Sequence edits at the interface of an antibody Fv with a Bacillaceae hydrolase

The target was a hydrolase from Bacillaceae, or possibly one domain of it. Its site comprised strands and loops in which aliphatic side chains and accessible backbone lay beside charged residues, most of them acidic. All structures and binding effects described here were inferred by computation rather than observed.

Target sequence: MSLFDECGGKTPKHTEDHCNSCICNQFRRLTAGRIVDIIFSGVEYGNLVFMCFDSKTCCATFGDETGTFIADCNKVEAIRLVNG

Starting Fv: VH: DVQLQESGPSLVKPSQTLSLTCSVTGDSISSGFWSWIRKFPGNRLEYMGYVFFNGNAFYNPSLKSRISITRDTSKNQYYLDLNSVTTEDTATYYCANMWGIYWGQGTLVTVSA VL: DIVLTQSPATLSVTPGNSVSLSCRASQSIRNKLHWYQQKSHESPRLLIKAASTRASGIPSRFSGSGSGTDFTLSINSVETEDFGMYFCQQDAQYLWTFGGGTKLEIK

Computed backbone of the complex, before any changes:
């Protein structure tokens, strides 16, 4: 499965939703291709290109200059939207 | 080893559409992030926009009404279309990855009657 | 848009001497400032990313410093291959913008 296909690859359906943080909800609304900075474990990770969010696993997937960066949305402490 | 190469016309008349192609080798364009940048006479660089894995593109607001960046993953190419050009669009056009690590050689496009 | 102002516009130096090039941003861009070199008839080459991190393959005589609005590219012991244009670029806020450049030339 390509990293650039649909994240998770499923149709929306009722699930036990444990991705409830405000950050998780922001990732649900974020357009693929938007650029963000995130804070994870007190560390800022900058210039990540948002790729997709999988609500089944709570994984947000980003691209950066070295490849793919995946974070648990429940563990992300903050996001900065890099407006264009 | 990633390589980018611009191709297209070197002369375009005012009011026409400037169309350029970037051919990418050594990486799949569906796995990367690809941009267009231009350099005007006098060494001013301008970021034009980028295209993302699902075909979404993000543009310089000053160009938004005239610019289109698209891709063809089967050819491993991405494209710039700039409509309604004027002599002020005369520049060297570069394709590059989003992070500025890989650049094409650049192609000079002159807009002249 | 975030405006980047580079100074001086031209800097003449004898090889072996050290130089500093300035880039000032119109608002804080934290460390989201990058430096490029462009020699005649070549494409831009990334030198420094995130204000201070040398890109792969860049000689140690190049270094970057600064944060916020004031940034400096330093070249210790300039070599003849270093002459050309130097541009700063920010990616703190889309649209990404470039400075007007500094031409480094032989004295």
């Amino acid at each position: 499965m390509s990293l650039f296909d649909e994240c998770g690859g499923k149709t929306p359906k009722h699930t036990e939703d444990h991705c409830n943080s405000c950050i998780c909800n922001q990732f649900r609304r974020l357009t693929a291709g938007r650029i963000v900075d995130i804070i994870f474990s007190g560390v800022e990770y900058g210039n990540l290109v948002f790729m997709c969010f999988d609500s089944k696993t709570c994984c947000a997937t980003f691209g950066d200059e070295t490849g793919t960066f995946i974070a648990d949305c429940n563990k992300v402490e903050a996001i900065r939207l890099v407006n264009g | 080893d990633v390589q980018l190469q611009e191709s297209g016309p070197s002369l375009v008349k005012p009011s026409q559409t400037l169309s350029l192609t970037c051919s990418v080798t050594g990486d799949s364009i569906s796995s990367g992030f690809w941009s267009w940048i231009r350099k005007f006479p006098g060494n001013r660089l301008e970021y034009m926009g980028y295209v993302f894995f699902n075909g979404n593109a993000f543009y310089n607001p000053s160009l938004k009404s005239r610019i289109s960046i698209t891709r063809d993953t089967s050819k491993n190419q991405y494209y710039l279309d700039l409509n309604s050009v004027t002599t002020e669009d005369t520049a060297t056009y570069y394709c590059a990855n989003m992070w500025g690590i890989y650049w094409g050689q650049g192609t000079l496009v002159t807009v002249s009657a | 848009d975030i405006v980047l102002t580079q100074s001086p516009a031209t800097l003449s130096v004898t090889p072996g001497n050290s130089v500093s090039l300035s880039c000032r941003a119109s608002q804080s861009i934290r460390n989201k400032l990058h430096w490029y070199q462009q020699k005649s008839h070549e494409s831009p080459r990334l030198l420094i990313k995130a204000a201070s991190t040398r890109a792969s393959g860049i000689p140690s005589r190049f270094s970057g410093s600064g944060s916020g609005t004031d940034f400096t590219l330093s070249i210790n012991s300039v070599e003849t291959e270093d002459f050309g244009m130097y541009f700063c670029q920010q990616d703190a806020q889309y649209l990404w913008t470039f400075g007007g450049g500094t031409k480094l030339e032989i004295k």

Binder residues are prefixed HC (heavy chain) or LC (light chain), and unprefixed residues belong to the target. Numbering is sequential along each chain rather than by an antibody scheme. Initially, the HC loops lay over Ala32 to Ile35 and around Val49, while the LC met Asp37, Asn47, Arg80 and Asn83. Each variant was built on, and compared with, the best design so far, termed the incumbent.

Variant 1. The edit was HC Ile101Lys, in CDR-H3, and the predicted hold on the target was looser. Isoleucine had only grazed Glu65. Although lysine could in principle pair with that carboxylate, the variant could not be placed reliably, leaving the cause unclear. The starting design remained the incumbent.

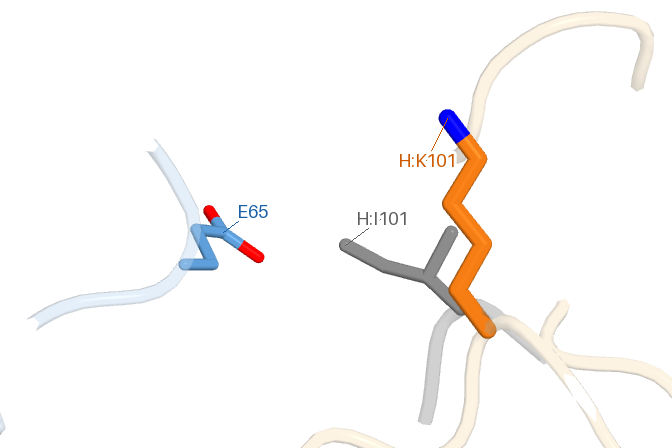
HC Ile101Lys beside Glu65, with the old side chain gray, the new one orange and target residues blue, as in all close-ups. These views use one predicted model apiece and draw its polar contacts as dashes; only those that persist from model to model count as bonds in the text.

Variant 2. The predicted effect of HC Phe52Trp and HC Phe58Leu (CDR-H2) with LC Arg30His (CDR-L1) was neither stronger nor weaker binding. The pose shifted. Tryptophan kept Ala32 but lost Gly33, Val49 and Met51, while leucine exchanged packing on Gly33 and Arg34 for a marginal contact with Ala32. Histidine gave up a salt bridge to Asp37 but relieved a close approach of like charges at Arg80, hydrogen-bonding to that residue and reaching Val82. Gains and losses may have cancelled, and the edits were not kept.

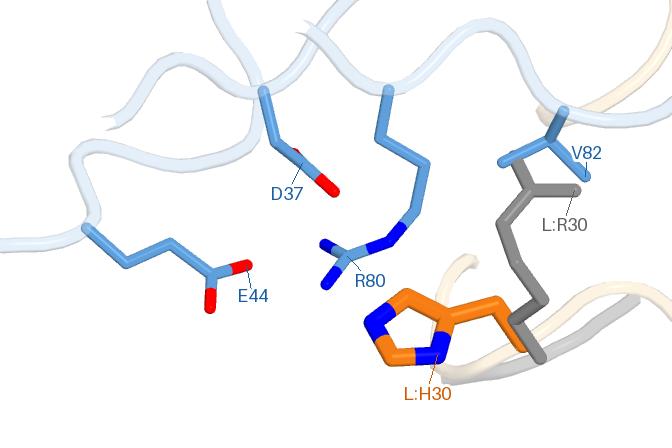
LC Arg30His with Asp37, Glu44, Arg80 and Val82, the old binder superposed on the new pose.

Variant 3. LC Asp91Leu, in CDR-L3, was flagged as raising predicted affinity. Aspartate had hydrogen-bonded to Asn47, and leucine bonded to the same residue through its backbone. The contacts alone did not explain the gain, although removing a carboxylate may have lowered the cost of excluding water against a partly acidic surface. This variant became the incumbent.

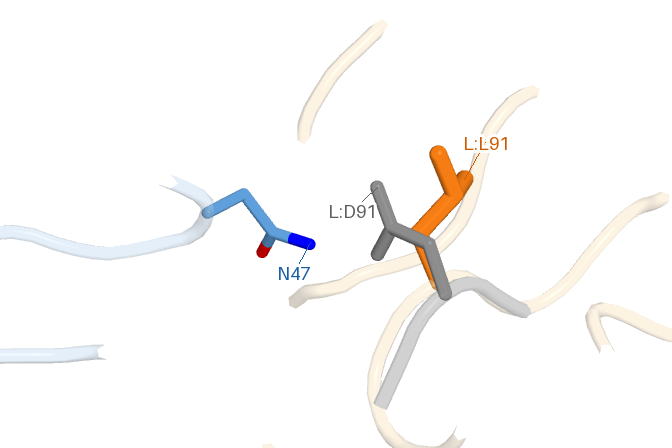
LC Asp91Leu beside Asn47.

Variant 4. With HC Trp99His, in CDR-H3, the modelled hold was much looser. The indole had rested against Val49, Asp64 and Glu65, whereas histidine yielded no dependable binding geometry. Its smaller, more polar ring probably could not span that surface. The edit was discarded.

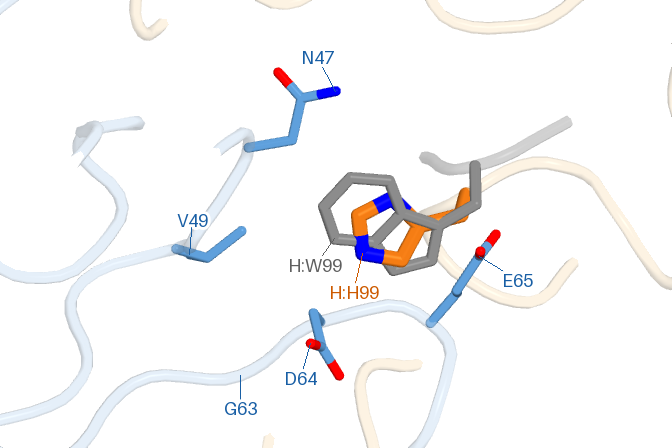
HC Trp99His with Asn47, Val49 and Gly63 to Glu65.

Variant 5. The expected effect of HC Phe52Glu, in CDR-H2, was weaker binding. Phenylalanine had covered Ala32, Gly33, Val49 and Met51, and the variant's placement was uncertain. With the neighbouring binder residues as they stood, a carboxylate was apparently a poor substitute on this nonpolar patch. The incumbent was retained.

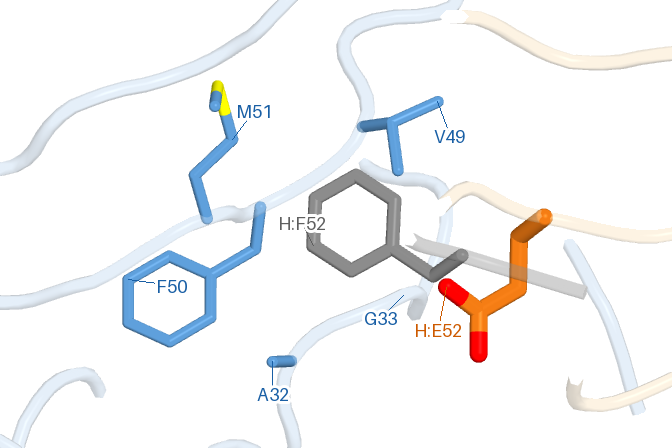
HC Phe52Glu with Ala32, Gly33 and Val49 to Met51.

Variant 6. LC Tyr94Leu, in CDR-L3, registered a fall in predicted affinity. Tyrosine had packed against Asn83 while its backbone hydrogen-bonded to that of Val82. No trustworthy pose emerged with leucine, suggesting that the ring helped seat the two loops together. The edit was dropped.

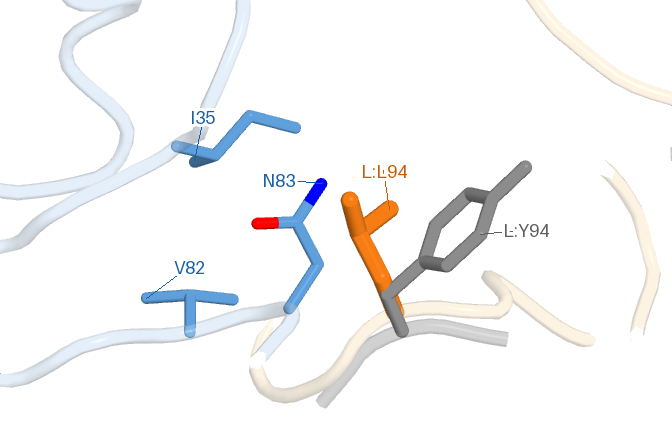
LC Tyr94Leu with Ile35, Val82 and Asn83, the variant superposed on the earlier pose.

Variant 7. The edits were HC Tyr50Gly and HC Phe58Tyr (CDR-H2) with HC Ile101Leu (CDR-H3), and the predicted hold was far looser. HC Tyr50 had packed on Ile35 and hydrogen-bonded to Asn83 and the Gly33 backbone. HC Phe58 had lain against Gly33 and Arg34, and HC Ile101 had brushed Glu65. The new complex could not be modelled with confidence. Removing the tyrosine side chain was a plausible cause, but this variant did not isolate it. None of the edits was kept.

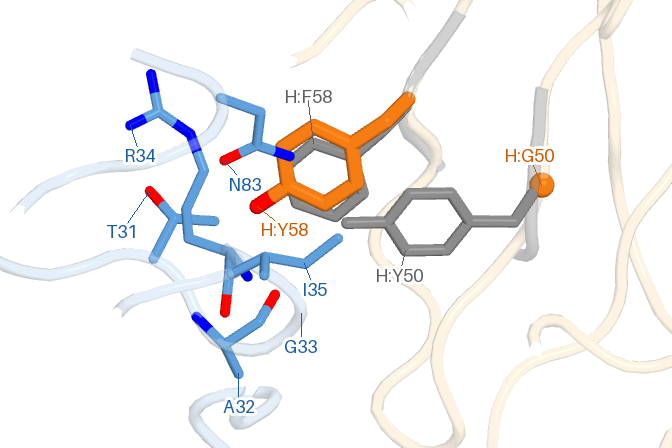
HC Phe58Tyr and HC Tyr50Gly with Thr31 to Ile35 and Asn83, the variant superposed on the earlier pose.

Variant 8. HC Met98Leu, in CDR-H3, was predicted to strengthen binding. Methionine had touched Ile35 and Val49, and leucine kept only Ile35. Elsewhere, HC Phe33 gained packing on Gly63 and LC Lys32 lost its hydrogen bond to Asn47. These exchanges offered no clear explanation, though the less flexible leucine may have been easier to immobilize. The variant became the incumbent.

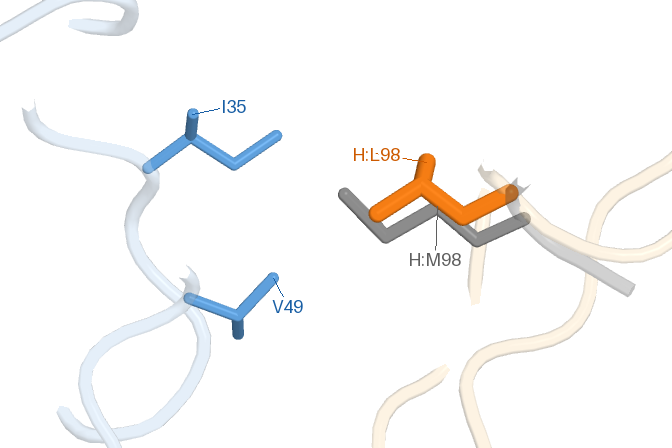
HC Met98Leu with Ile35 and Val49.

Variant 9. HC Phe52Glu, repeated on the new incumbent, was flagged as sharply lowering predicted affinity. The ring had contacted Ala32, Gly33 and Met51, and glutamate again gave no reliable pose. This background too appeared unable to compensate for the lost nonpolar packing. The edit was not kept.

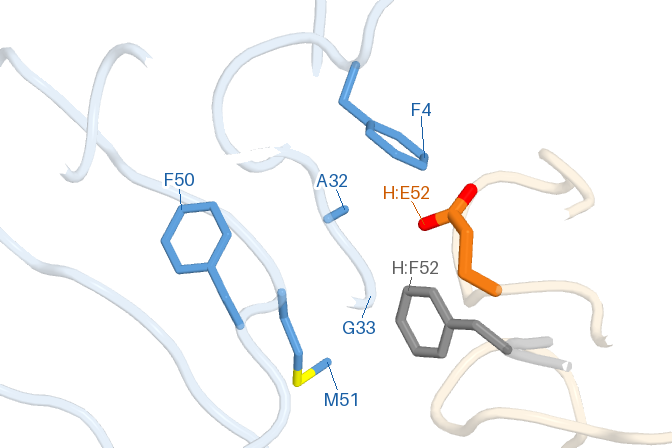
HC Phe52Glu with Phe4, Ala32, Gly33, Phe50 and Met51.

Variant 10. With LC Tyr94Val, the computed hold was looser. Valine still packed on Asn83, but the backbone hydrogen bond with Val82 disappeared. HC Tyr50 lost its bond to Asn83, and LC Lys32 regained its bond to Asn47 while losing a salt bridge to Glu44. As with leucine, an aliphatic side chain seemed to support CDR-L3 less well than tyrosine. The incumbent stood.

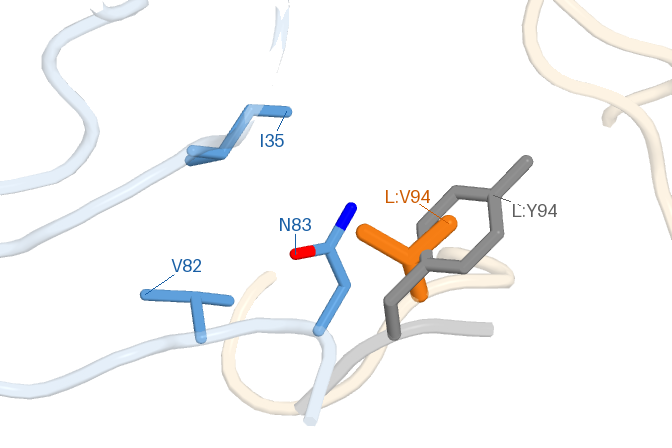
LC Tyr94Val with Ile35, Val82 and Asn83.

Variant 11. The expected effect of HC Trp99Tyr was much weaker binding. Tryptophan had stretched across Asn47, Val49, Asp64 and Glu65, whereas the tyrosine variant could not be positioned with any certainty. Aromatic character alone seemed insufficient, pointing to the size and shape of the indole. Tryptophan was retained.

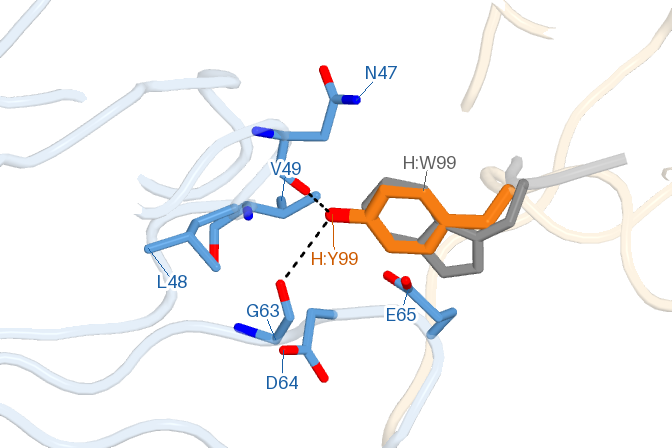
HC Trp99Tyr with Asn47 to Val49 and Gly63 to Glu65.

Variant 12. HC Tyr50Gln registered a large fall in predicted affinity. Tyrosine had linked the Gly33 backbone, Ile35 and Asn83, and no convincing pose was found for its replacement. Glutamine can form hydrogen bonds, but presumably lacked the rigid ring needed to position them while covering Ile35. The edit was discarded.

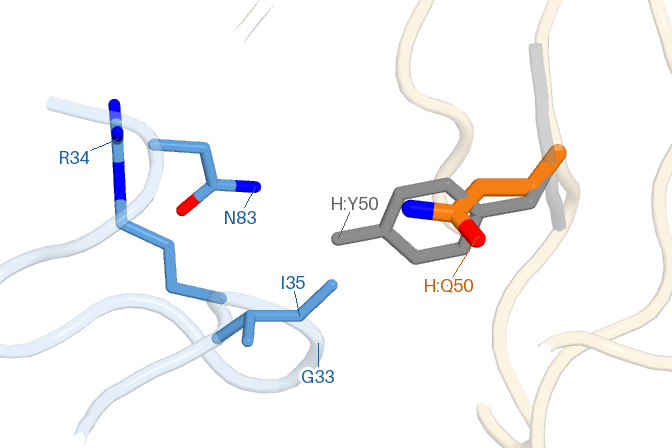
HC Tyr50Gln with Gly33 to Ile35 and Asn83, the variant superposed on the earlier pose.

Variant 13. The edits were HC Phe33Ala (CDR-H1) with LC Leu95Pro and LC Trp96Phe (CDR-L3), and the predicted hold was tighter. HC Phe33 had packed on Val49, Met51 and Gly63, whereas alanine scarcely reached Val49. LC position 95 made no persistent target contact before or after, and LC Phe96 kept Ile35 while adding Val82. HC Phe52 regained Val49, and HC Trp99 exchanged packing on Asn47 for a hydrogen bond to its backbone. Smaller side chains may have let their neighbours settle, and proline may have stiffened the loop, but no edit could be credited alone. All were carried forward.

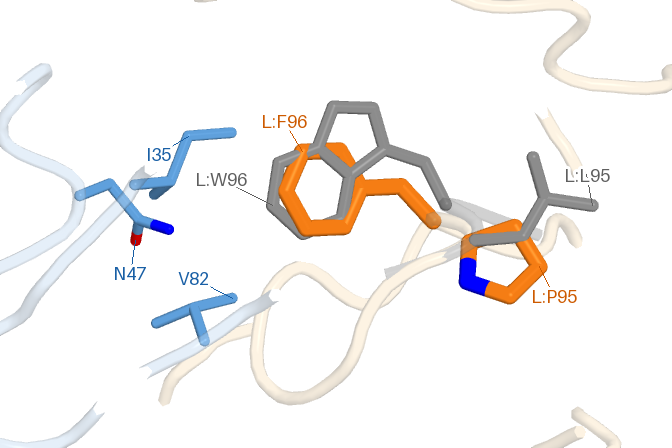
LC Trp96Phe and LC Leu95Pro with Ile35, Asn47 and Val82.

Variant 14. HC Trp99Arg was predicted to weaken binding greatly. Arginine kept the bond to the Asn47 backbone and packed on Asn47, Asp64 and Glu65, but lost Val49 and Gly63 and formed no salt bridge. HC Tyr50 also lost its bond to Asn83, and HC Ile101 its packing on Glu65. Positive charge apparently could not replace the broad indole face, even beside an acidic loop. The incumbent was unchanged.

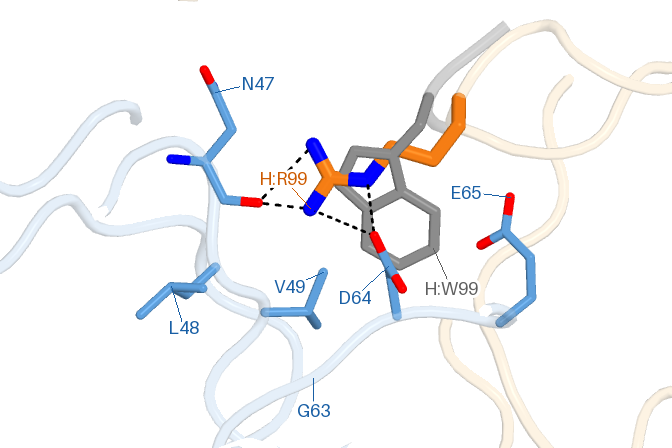
HC Trp99Arg with Asn47 to Val49 and Gly63 to Glu65.

Variant 15. HC Phe52Glu, applied to the current incumbent, was flagged as raising predicted affinity. Glutamate retained packing on Gly33 and Val49 while giving up Ala32 and Met51. HC Phe53 gained Val49 and Gly63, and HC Asn54 formed a hydrogen bond to the Met51 backbone. Only the edits of variant 13 separated this design from variant 9, so the reversal depended on them. Plausibly, space vacated by HC Phe33 allowed CDR-H2 to rearrange once HC Phe52 was also replaced. This variant became the incumbent.

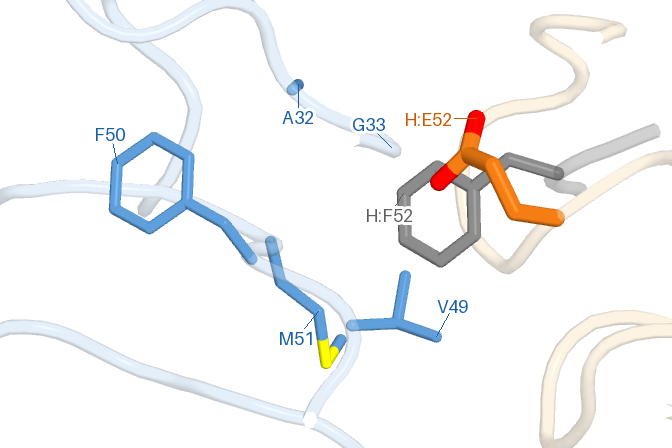
HC Phe52Glu with Ala32, Gly33 and Val49 to Met51.

Variant 16. With HC Tyr50Leu, the modelled hold was far looser. Leucine made only glancing contact with Ile35 and lacked the hydrogen bonds to Gly33 and Asn83. HC Phe53 left Gly63 and picked up Ala32 and Gly33, HC Glu52 lost Val49, and HC Asn54 lost its bond to Met51. Tyrosine thus appeared to anchor the wider loop, and it was retained.

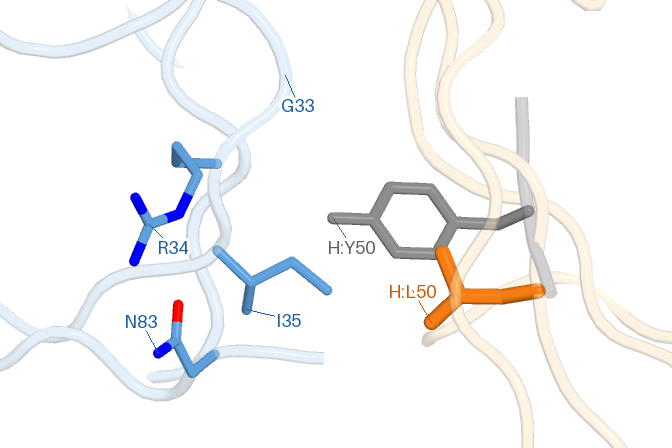
HC Tyr50Leu with Gly33 to Ile35 and Asn83.

Variant 17. LC Lys32Arg, in CDR-L1, was expected to leave binding about the same. Arginine preserved the salt bridges to Asp37 and Glu44 but not the hydrogen bond to Asn47, suggesting that positive charge mattered more than that bond. The edit was not adopted.

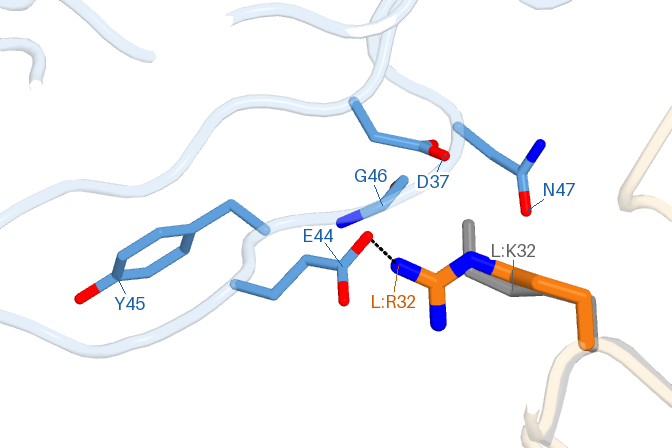
LC Lys32Arg with Asp37 and Glu44 to Asn47.

The best design overall was variant 15, predicted to bind far better than the starting Fv, with a confidently modelled interface. It carried HC Phe33Ala, HC Phe52Glu, HC Met98Leu, LC Asp91Leu, LC Leu95Pro and LC Trp96Phe.

Final Fv: VH: DVQLQESGPSLVKPSQTLSLTCSVTGDSISSGAWSWIRKFPGNRLEYMGYVEFNGNAFYNPSLKSRISITRDTSKNQYYLDLNSVTTEDTATYYCANLWGIYWGQGTLVTVSA VL: DIVLTQSPATLSVTPGNSVSLSCRASQSIRNKLHWYQQKSHESPRLLIKAASTRASGIPSRFSGSGSGTDFTLSINSVETEDFGMYFCQQLAQYPFTFGGGTKLEIK

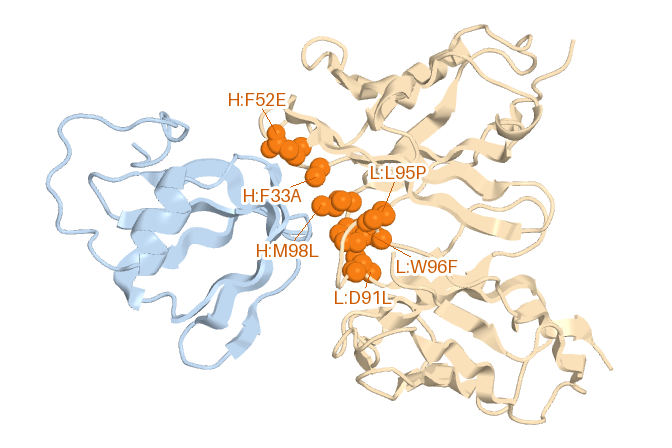
The final complex, with the target pale blue, the binder pale orange and side chains that differ from the start as orange spheres.

Against this target, the predictions favored aromatic anchors that combined nonpolar packing with hydrogen bonds to the target backbone. HC Tyr50 covered Ile35 while bonding to Gly33 and Asn83, and HC Trp99 spanned Val49 and Gly63 to Glu65 while bonding to Asn47. LC Tyr94 supported them at Val82 and Asn83, and either lysine or arginine at LC position 32 complemented Asp37 and Glu44. Leucine was preferred to aspartate at LC position 91 and to methionine at HC position 98. Glutamate at HC position 52 was favored only once HC Ala33, LC Pro95 and LC Phe96 had been introduced together. The predictions argued against using that glutamate in the earlier backgrounds, placing aliphatic residues at LC position 94, adding positive charge to CDR-H3 merely because Glu65 lay nearby and, above all, replacing HC Tyr50 or HC Trp99.